# Side-chain swaps at a nanobody interface with a bacterial nucleotidyl transferase domain protein

The target was a bacterial polymerase nucleotidyl transferase domain-containing protein.

Target sequence: MNRDEIIKTLQAREGDLRARGVTHAALFGSVARGEQRPDSDIDILVDLDPDIVATMFDYAGVKDYVASLFHTSVDVIDRDALKPRLRRRVATDAIYAF

Starting nanobody, numbered sequentially along the chain: QVQLVESGGGLVQAGGSLRLSCAASGSISGIFFMGWYRQAPGKQRELVAAISREGIAEYGDFVKGRFTISRGNAKNTVYLQMNSLSVEDTAVYYCAALVRLFGGGLQPYWGQGTQVTVSS

The predicted pose of the binder on its target:
Amino acid sequence: MNRDEIIKTLQAREGDLRARGVTHAALFGSVARGEQRPDSDIDILVDLDPDIVATMFDYAGVKDYVASLFHTSVDVIDRDALKPRLRRRVATDAIYAF
Amino acid sequence: QVQLVESGGGLVQAGGSLRLSCAASGSISGIFFMGWYRQAPGKQRELVAAISREGIAEYGDFVKGRFTISRGNAKNTVYLQMNSLSVEDTAVYYCAALVRLFGGGLQPYWGQGTQVTVSS
């Protein structure tokens, strides 16, 4: 899948993602830059609502749901877990679906 | 950083039991949950059980009362008691920790995994 198809998929599922506690979702990494290889992971950056994502099962549920949207391996990363340098780097190439 | 070391895996006959152990070390004060994932060949990794810092446990639906997660006295150790094992339980079992970082973000850590093989 190219980056436009990924963004449209995330946008189409915004309601389901928000219900699971995802307040923002973006594509980043090699796919966002158009530099992906066939075996590249899809890197998805998320903001999480701690009132909804309260347990390890809630957290796993978000990762599992996002992974289910694509046929390729997906890496789901909490934006607030990124170190400051990496967060600025990721912000440069991130493409927000919502 | 958090390091996780699993032990207790092995070969067991169907209907048998195993007890897995996991010890966490490093920056463990931020650990929010500890738990166990498993991954069978050709399948996606799935969360088996999780336990909060306060000792509240949750289980995947497929567990059906057969497994029990518990914390050790030191609170940086968790156990998975697995009873009534069947061939479908054959997988690599990974200890996992979910850490809440100072800024509120959630970061997972995984161990190297321990093989559980259930023979018929």
């Amino acid at each position: 899948m190219n980056r436009d198809e990924i963004i449209k998929t995330l946008q189409a599922r915004e309601g389901d993602l928000r219900a699971r506690g995802v307040t923002h979702a973006a594509l980043f990494g090699s796919v966002a830059r158009g530099e992906q290889r066939p075996d590249s992971d899809i890197d998805i950056l998320v903001d999480l609502d701690p009132d909804i994502v309260a347990t390890m099962f809630d957290y796993a549920g978000v990762k599992d749901y996002v992974a289910s949207l694509f046929h390729t391996s997906v890496d789901v990363i909490d934006r607030d877990a990124l170190k400051p340098r990496l967060r600025r780097r990721v912000a440069t190439d991130a493409i927000y679906a919502f | 950083q958090v390091q996780l070391v699993e032990s207790g895996g092995g070969l067991v006959q169907a209907g048998g039991s195993l007890r897995l152990s996991c010890a966490a070390s490093g920056s463990i004060s931020g650990i929010f949950f500890m738990g166990w994932y498993r991954q069978a060949p050709g399948k996606q990794r799935e969360l088996v059980a999780a336990i909060s810092r306060e000792g509240i446990a949750e289980y995947g639906d497929f567990v059906k009362g057969r497994f029990t997660i518990s914390r050790g006295n030191a609170k940086n150790t968790v156990y998975l008691q697995m009873n009534s094992l069947s061939v479908e339980d054959t997988a690599v079992y990974y200890c996992a920790a979910l850490v809440r970082l100072f800024g509120g973000g959630l970061q997972p850590y995984w161990g190297q995994g321990t093989q559980v093989t259930v023979s018929s």

All structures and outcomes reported here were predicted by a structural model and remain unverified by experiment.

## The surface around target Met56

The first variant combined Ile28Thr and Phe33His in the binder's CDR1 and came out far behind the starting design in the prediction. Position 28 had no steady contact with the target as either residue, while His33 lay against target Thr55 and Met56 as Phe33 had. A smaller, more polar ring may cover methionine less well, although the paired swaps left the cause open.

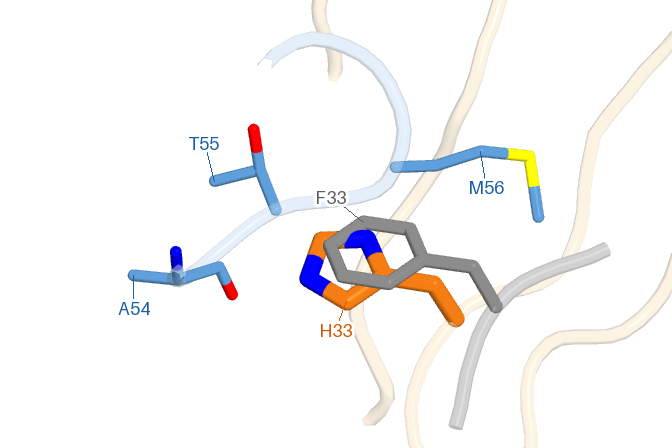
Phe33His beside target Ala54, Thr55 and Met56, with the old side chain in gray, the new one in orange and target residues in blue. Each close-up shows one of several predicted models, with close polar atoms joined by dashes; the description keeps to bonds found in a majority of the models.

Phe33Leu, with Leu106Asn and Pro108Gly in CDR3, was predicted to be severely damaging. Binder Leu106 and Pro108 had rested on target Tyr59, and Phe33 on target Thr55 and Met56, but the variant could not be placed reliably. The combined loss of nonpolar surface, perhaps with a more flexible CDR3, was a plausible cause.

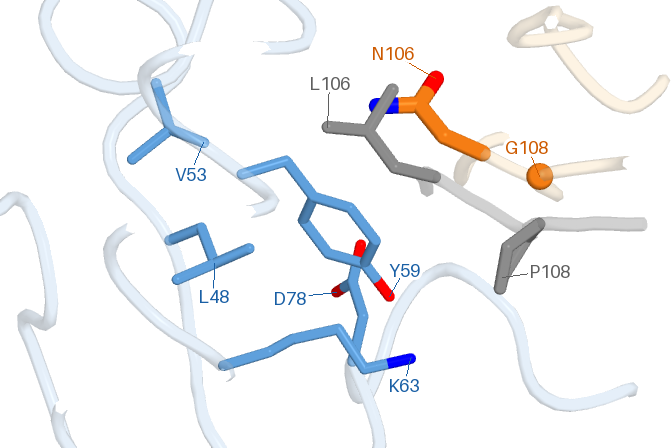
Leu106Asn and Pro108Gly with target Leu48, Val53, Tyr59, Lys63 and Asp78.

Ala50Leu in CDR2 and Leu98Asp in CDR3 together fell far behind, leaving the starting design as the running best. Both original residues had touched target Met56, with Ala50 also meeting target Phe57 and Leu98 target Tyr59. No dependable complex emerged, possibly because leucine crowded a tight space or aspartate brought charge into a hydrophobic patch.

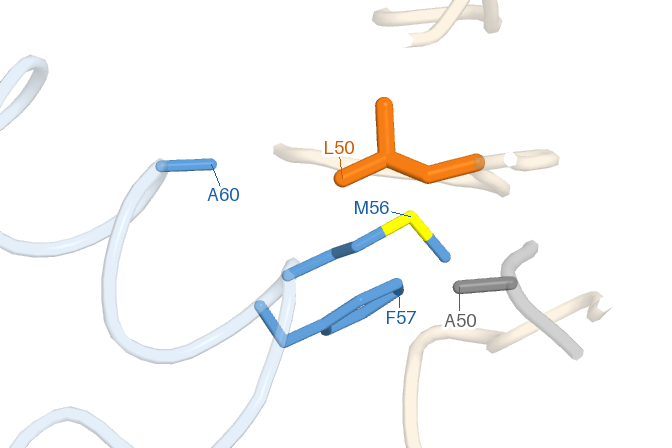
Ala50Leu with target Met56, Phe57 and Ala60.

## CDR3 and the neighbouring loops

Swapping binder Tyr59Asp in CDR2 and Phe102Ala in CDR3 was predicted to be advantageous, and both swaps entered the running best. Binder residue 59 only grazed target Phe57 before and after, and residue 102 had no steady partner. A hydrogen bond from binder Glu58 to target Thr55 was lost. The contacts did not explain the gain.

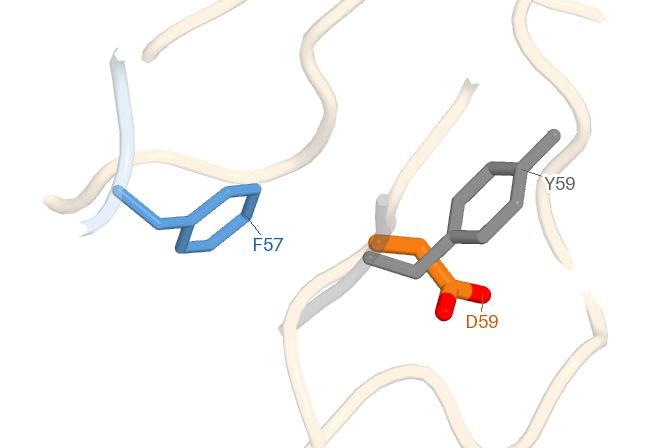
Binder Tyr59Asp beside target Phe57.

Gly35Val in CDR1 with Leu106Arg came out far behind this new running best. Binder Gly35 had lightly touched target Met56, and Leu106 had both leaned on target Tyr59 and made a backbone hydrogen bond to target Asp78. The variant had no reliable placement, which could reflect added bulk near the methionine, charge in place of leucine, or both.

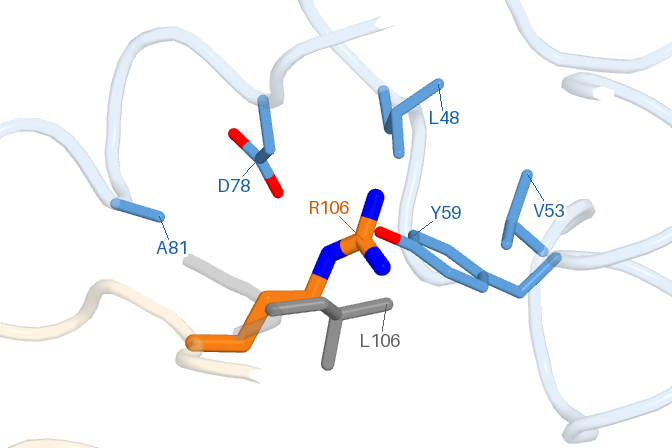
Leu106Arg, laid onto the earlier design's pose, with target Leu48, Val53, Tyr59, Asp78 and Ala81.

The variant carrying Phe33His and Pro108Asp came out ahead in the prediction and became the running best. Binder His33 kept the contacts with target Thr55 and Met56. Asp108 stayed against target Tyr59 and added a salt bridge to target Lys63, while the binder's framework residue Tyr37 gained contact with target Ala60. Pairing a carboxylate with this helix lysine offered a reasonable explanation, but neither swap was tested alone.

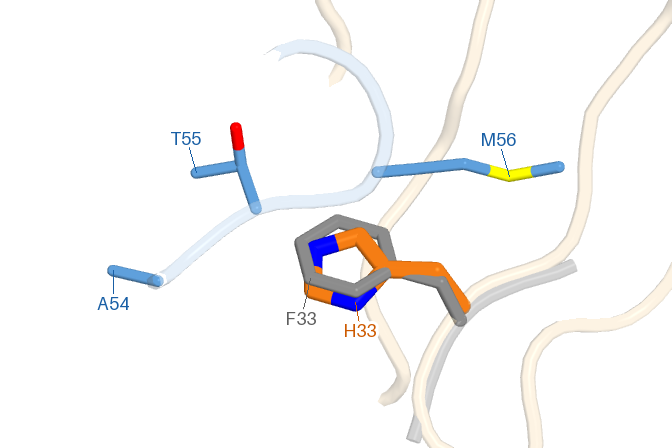
Phe33His with target Ala54, Thr55 and Met56.

Pairing Ala50Leu with Leu106Tyr was predicted to be highly damaging, and neither was kept. Binder Ala50 had fitted against target Met56 and Phe57, and Leu106 against target Tyr59, but the model found no trustworthy arrangement for the variant. Both replacements were larger, suggesting that at least one site lacked room.

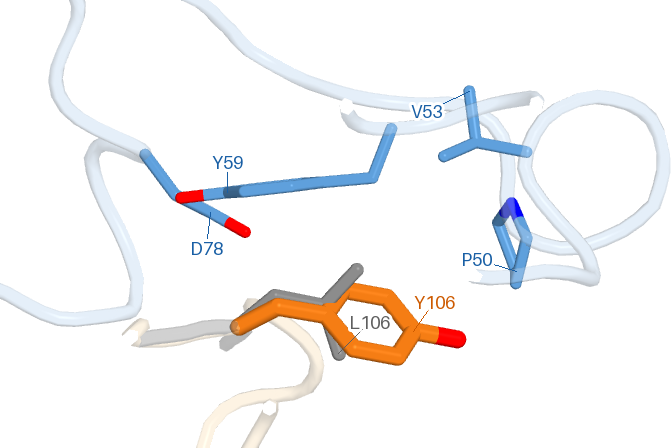
Leu106Tyr, laid onto the earlier design's pose, with target Pro50, Val53, Tyr59 and Asp78.

## The rim of the interface

Ile28Thr with the reversal Asp59Tyr was predicted to be tolerated, leaving the running best unchanged. Binder residue 28 still had no steady contact, and residue 59 still only brushed target Phe57. Elsewhere, binder Phe32 lost its contact with target Ala54. Both swapped positions appeared permissive, unless their effects cancelled.

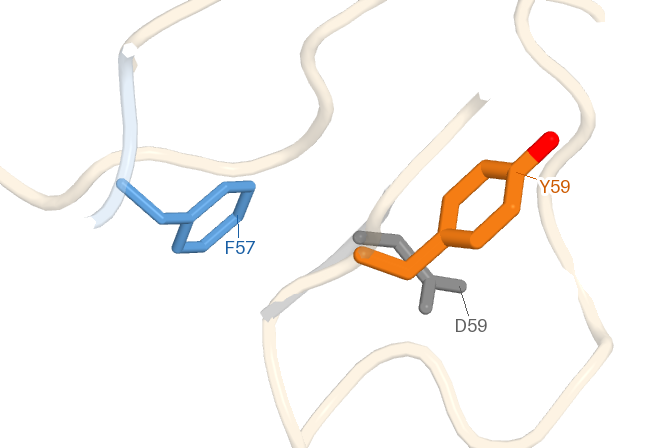
Binder Asp59Tyr beside target Phe57.

Phe32Leu in CDR1 and Ala102Ser came out about level with the running best and were not adopted. Leucine gave up the contact that binder Phe32 had made with target Ala54, while binder His33 gained a hydrogen bond to that alanine's backbone, perhaps in compensation. Position 102 remained without a steady partner.

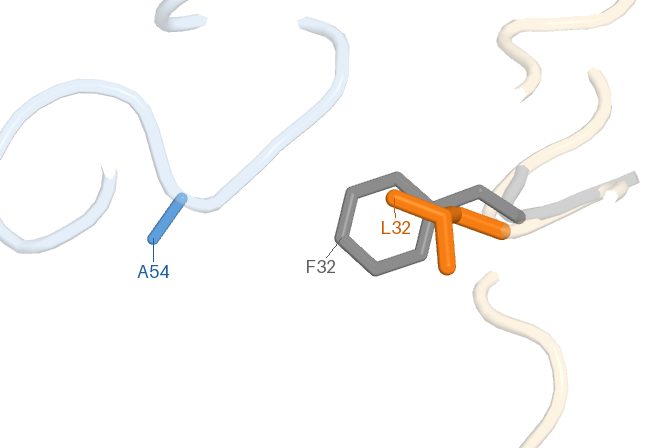
Phe32Leu beside target Ala54.

The prediction put Gly35Arg with Gly105Lys far behind. Binder Gly35 had skimmed target Met56, and Gly105 in CDR3 had skimmed target Asp78, Asp80 and Ala81. Although lysine might seem suited to those aspartates, the variant had no convincing position on the target. One or both sites may have needed glycine's small size or backbone freedom.

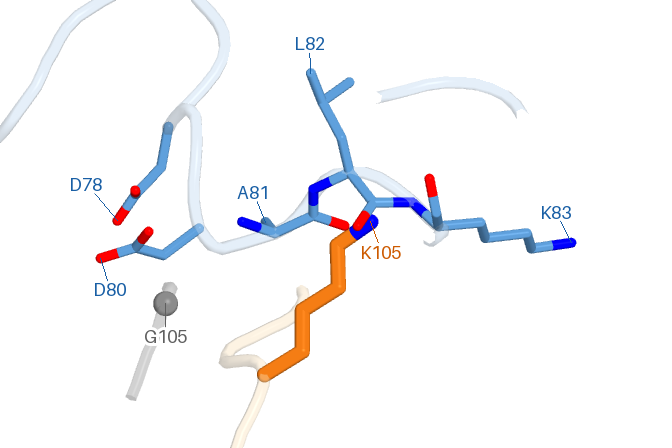
Gly105Lys, laid onto the earlier design's pose, with target Asp78, Asp80, Ala81, Leu82 and Lys83.

Asp59Glu and Leu101Phe were predicted to be tolerated, with too little change to displace the running best. Binder Glu59 grazed target Phe57 as aspartate had, and Phe101 in CDR3 took over leucine's contact with target Ala81. Neither larger side chain found a new partner.

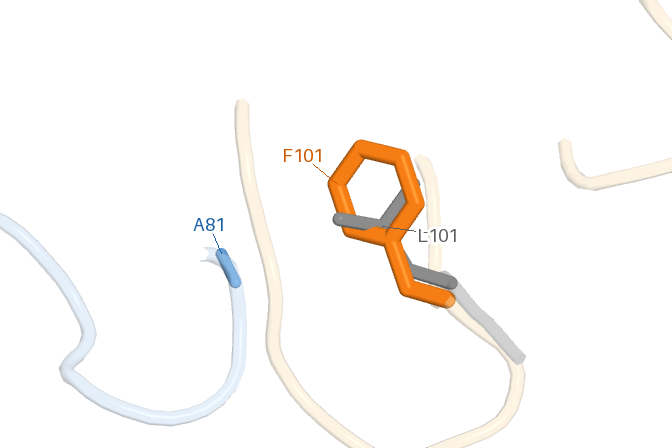
Leu101Phe beside target Ala81.

## CDR1 and the contacts along the target helix

His33Val, Ala50Trp and Gly105Phe together were predicted to be severely damaging. Binder His33 and Ala50 had both contacted target Met56, and Gly105 had lain near target Asp78, Asp80 and Ala81. The variant could not be positioned with any certainty. Aromatic rings replacing two very small residues may have held the surfaces apart, though valine could also have contributed.

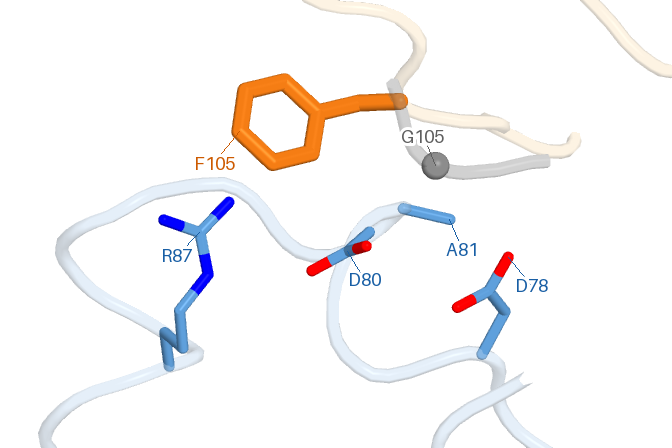
Gly105Phe with target Asp78, Asp80, Ala81 and Arg87.

Met34Leu in CDR1 with Asp108Arg also came out far behind. Binder residue 34 kept its marginal contact with target Met56. Arg108 still lay on target Tyr59, but the salt bridge gave way to a positive charge close to target Lys63, and binder Tyr37 lost contact with target Ala60. Repulsion was the most evident explanation, although an effect of Met34Leu could not be excluded.

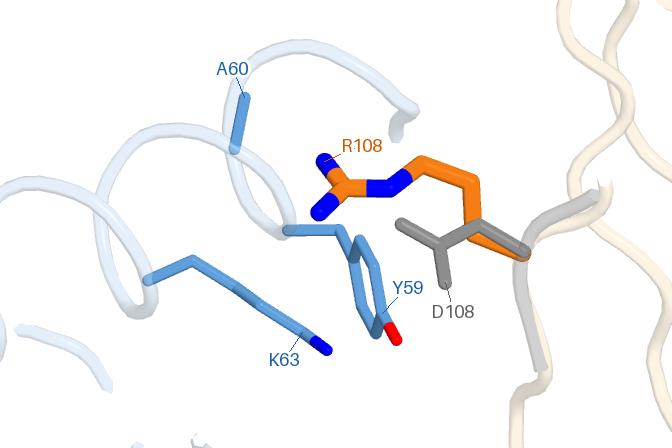
Asp108Arg with target Tyr59, Ala60 and Lys63.

For Phe32Asn, Glu58Asp and Leu106Ala, the predicted damage was large, and the running best stood. Binder Asn32 only brushed target Ala54, where phenylalanine had packed, and Asp58 in CDR2 stayed on target Phe57. Ala106 retained both the contact with target Tyr59 and the backbone hydrogen bond to target Asp78, while binder Arg100 gained a hydrogen bond to the backbone of target Val53. The smaller side chains may have buried less surface despite keeping much the same neighbours.

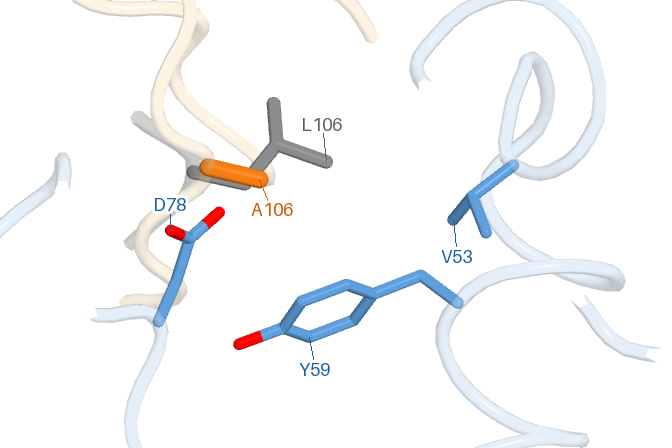
Leu106Ala with target Val53, Tyr59 and Asp78.

A CDR1 variant with Ile28Thr, Phe32Leu and His33Phe was predicted to be advantageous, and all three swaps passed into the running best. Binder residue 28 again made no steady contact, and Leu32 let go of target Ala54. Phe33 now covered that alanine as well as target Thr55 and Met56. Together with the first variant, this was consistent with a preference for phenylalanine over histidine, but no variant isolated that swap.

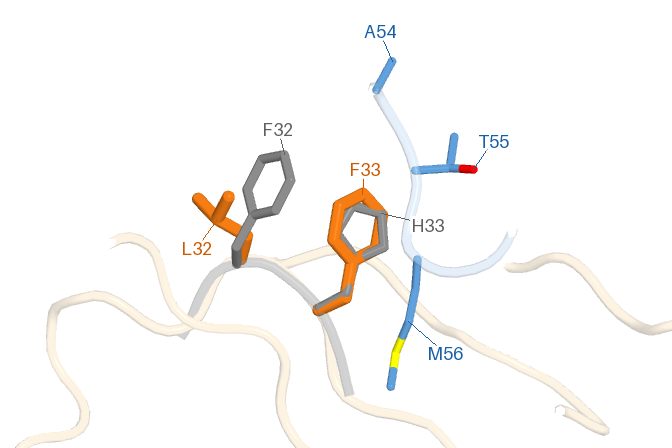
His33Phe and Phe32Leu with target Ala54, Thr55 and Met56.

## The CDR3 face from target Met56 to Asp80

Ala96Leu and Leu98Ser, both in CDR3, came out far behind the running best. Binder Ala96 had just reached target Met56, while Leu98 had spanned target Met56 and Tyr59. No reliable complex was obtained. Serine probably left these side chains poorly covered, and the new leucine may have been too bulky for its site.

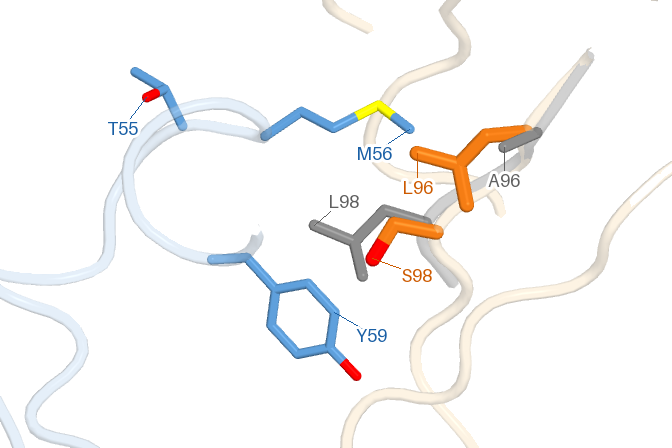
Leu98Ser and Ala96Leu, laid onto the earlier design's pose, with target Thr55, Met56 and Tyr59.

Combining Met34Asp with Leu98Arg was predicted to be strongly damaging. Binder Met34 had grazed target Met56, and Leu98 had nestled against target Met56 and Tyr59, whereas the variant's placement was uncertain. Arginine likely suited that nonpolar patch poorly. Residue 34 usually points into a nanobody's core, so aspartate there may also have disturbed the fold.

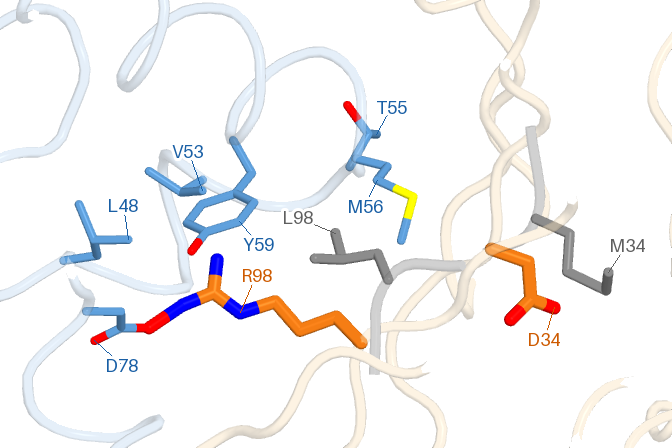
Leu98Arg and Met34Asp with target Leu48, Val53, Thr55, Met56, Tyr59 and Asp78.

Glu58Asn with Gly105Arg fell far behind in the prediction and was not carried forward. Binder Glu58 had rested on target Phe57, and Gly105 had passed close to target Asp78, Asp80 and Ala81. The model could not settle on a complex. The same happened whenever Gly105 was replaced, suggesting little room there, although other swaps were always present.

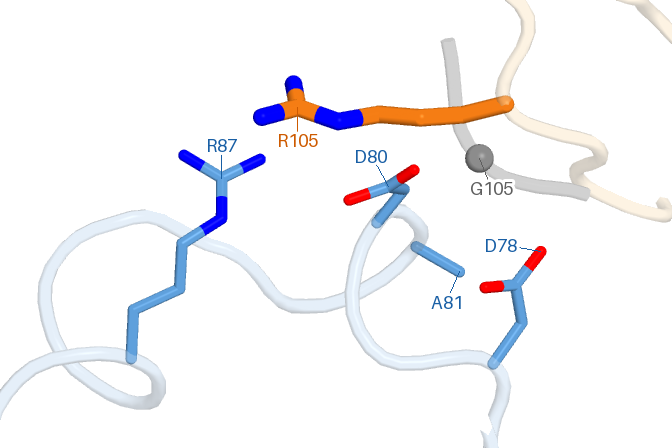
Gly105Arg with target Asp78, Asp80, Ala81 and Arg87.

## The interface as a whole

The best design overall carried Ile28Thr, Phe32Leu, Tyr59Asp, Phe102Ala and Pro108Asp, with position 33 back at its original phenylalanine. It came out far ahead of the start, and its interface was predicted with confidence.

Final sequence: QVQLVESGGGLVQAGGSLRLSCAASGSTSGILFMGWYRQAPGKQRELVAAISREGIAEDGDFVKGRFTISRGNAKNTVYLQMNSLSVEDTAVYYCAALVRLAGGGLQDYWGQGTQVTVSS

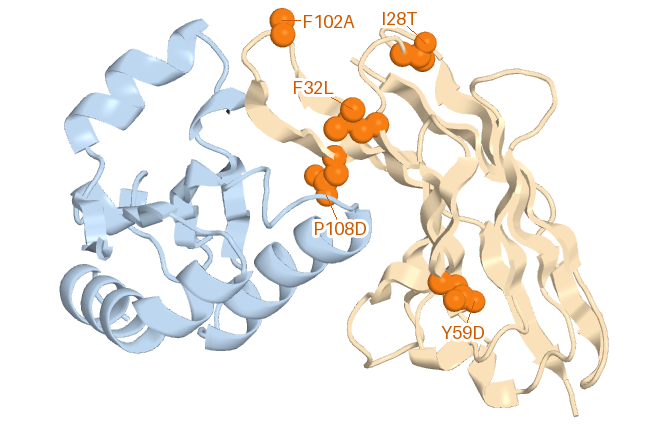
The whole final complex, with the target in pale blue, the binder in pale orange and side chains that differ from the start as orange spheres.

The predictions favored a close-fitting, largely hydrophobic surface over the target's helical residues Met56, Phe57, Tyr59 and Ala60. Binder Phe33, Tyr37, Leu47, Ala50 and Leu98 surrounded target Met56, with Leu47, Ala50 and Glu58 meeting target Phe57. Binder Leu98, Leu106 and Asp108 covered target Tyr59. Two polar links completed the site: the backbone hydrogen bond between binder Leu106 and target Asp78, and the salt bridge between binder Asp108 and target Lys63.

Because swaps always came in groups, preferences at single positions remain inferences. On the binder, the predictions favored an aromatic ring at 33, probably phenylalanine, leucines at 98 and 106, an acidic residue at 108, and the small residues Gly35, Ala50 and Gly105. Peripheral positions 28, 32, 59, 101 and 102 each accepted more than one side chain. The changes to avoid, by these predictions, were added bulk at 35, 50 or 105, polar or charged residues at 98, replacement of Leu106, and a positive charge at 108 facing target Lys63.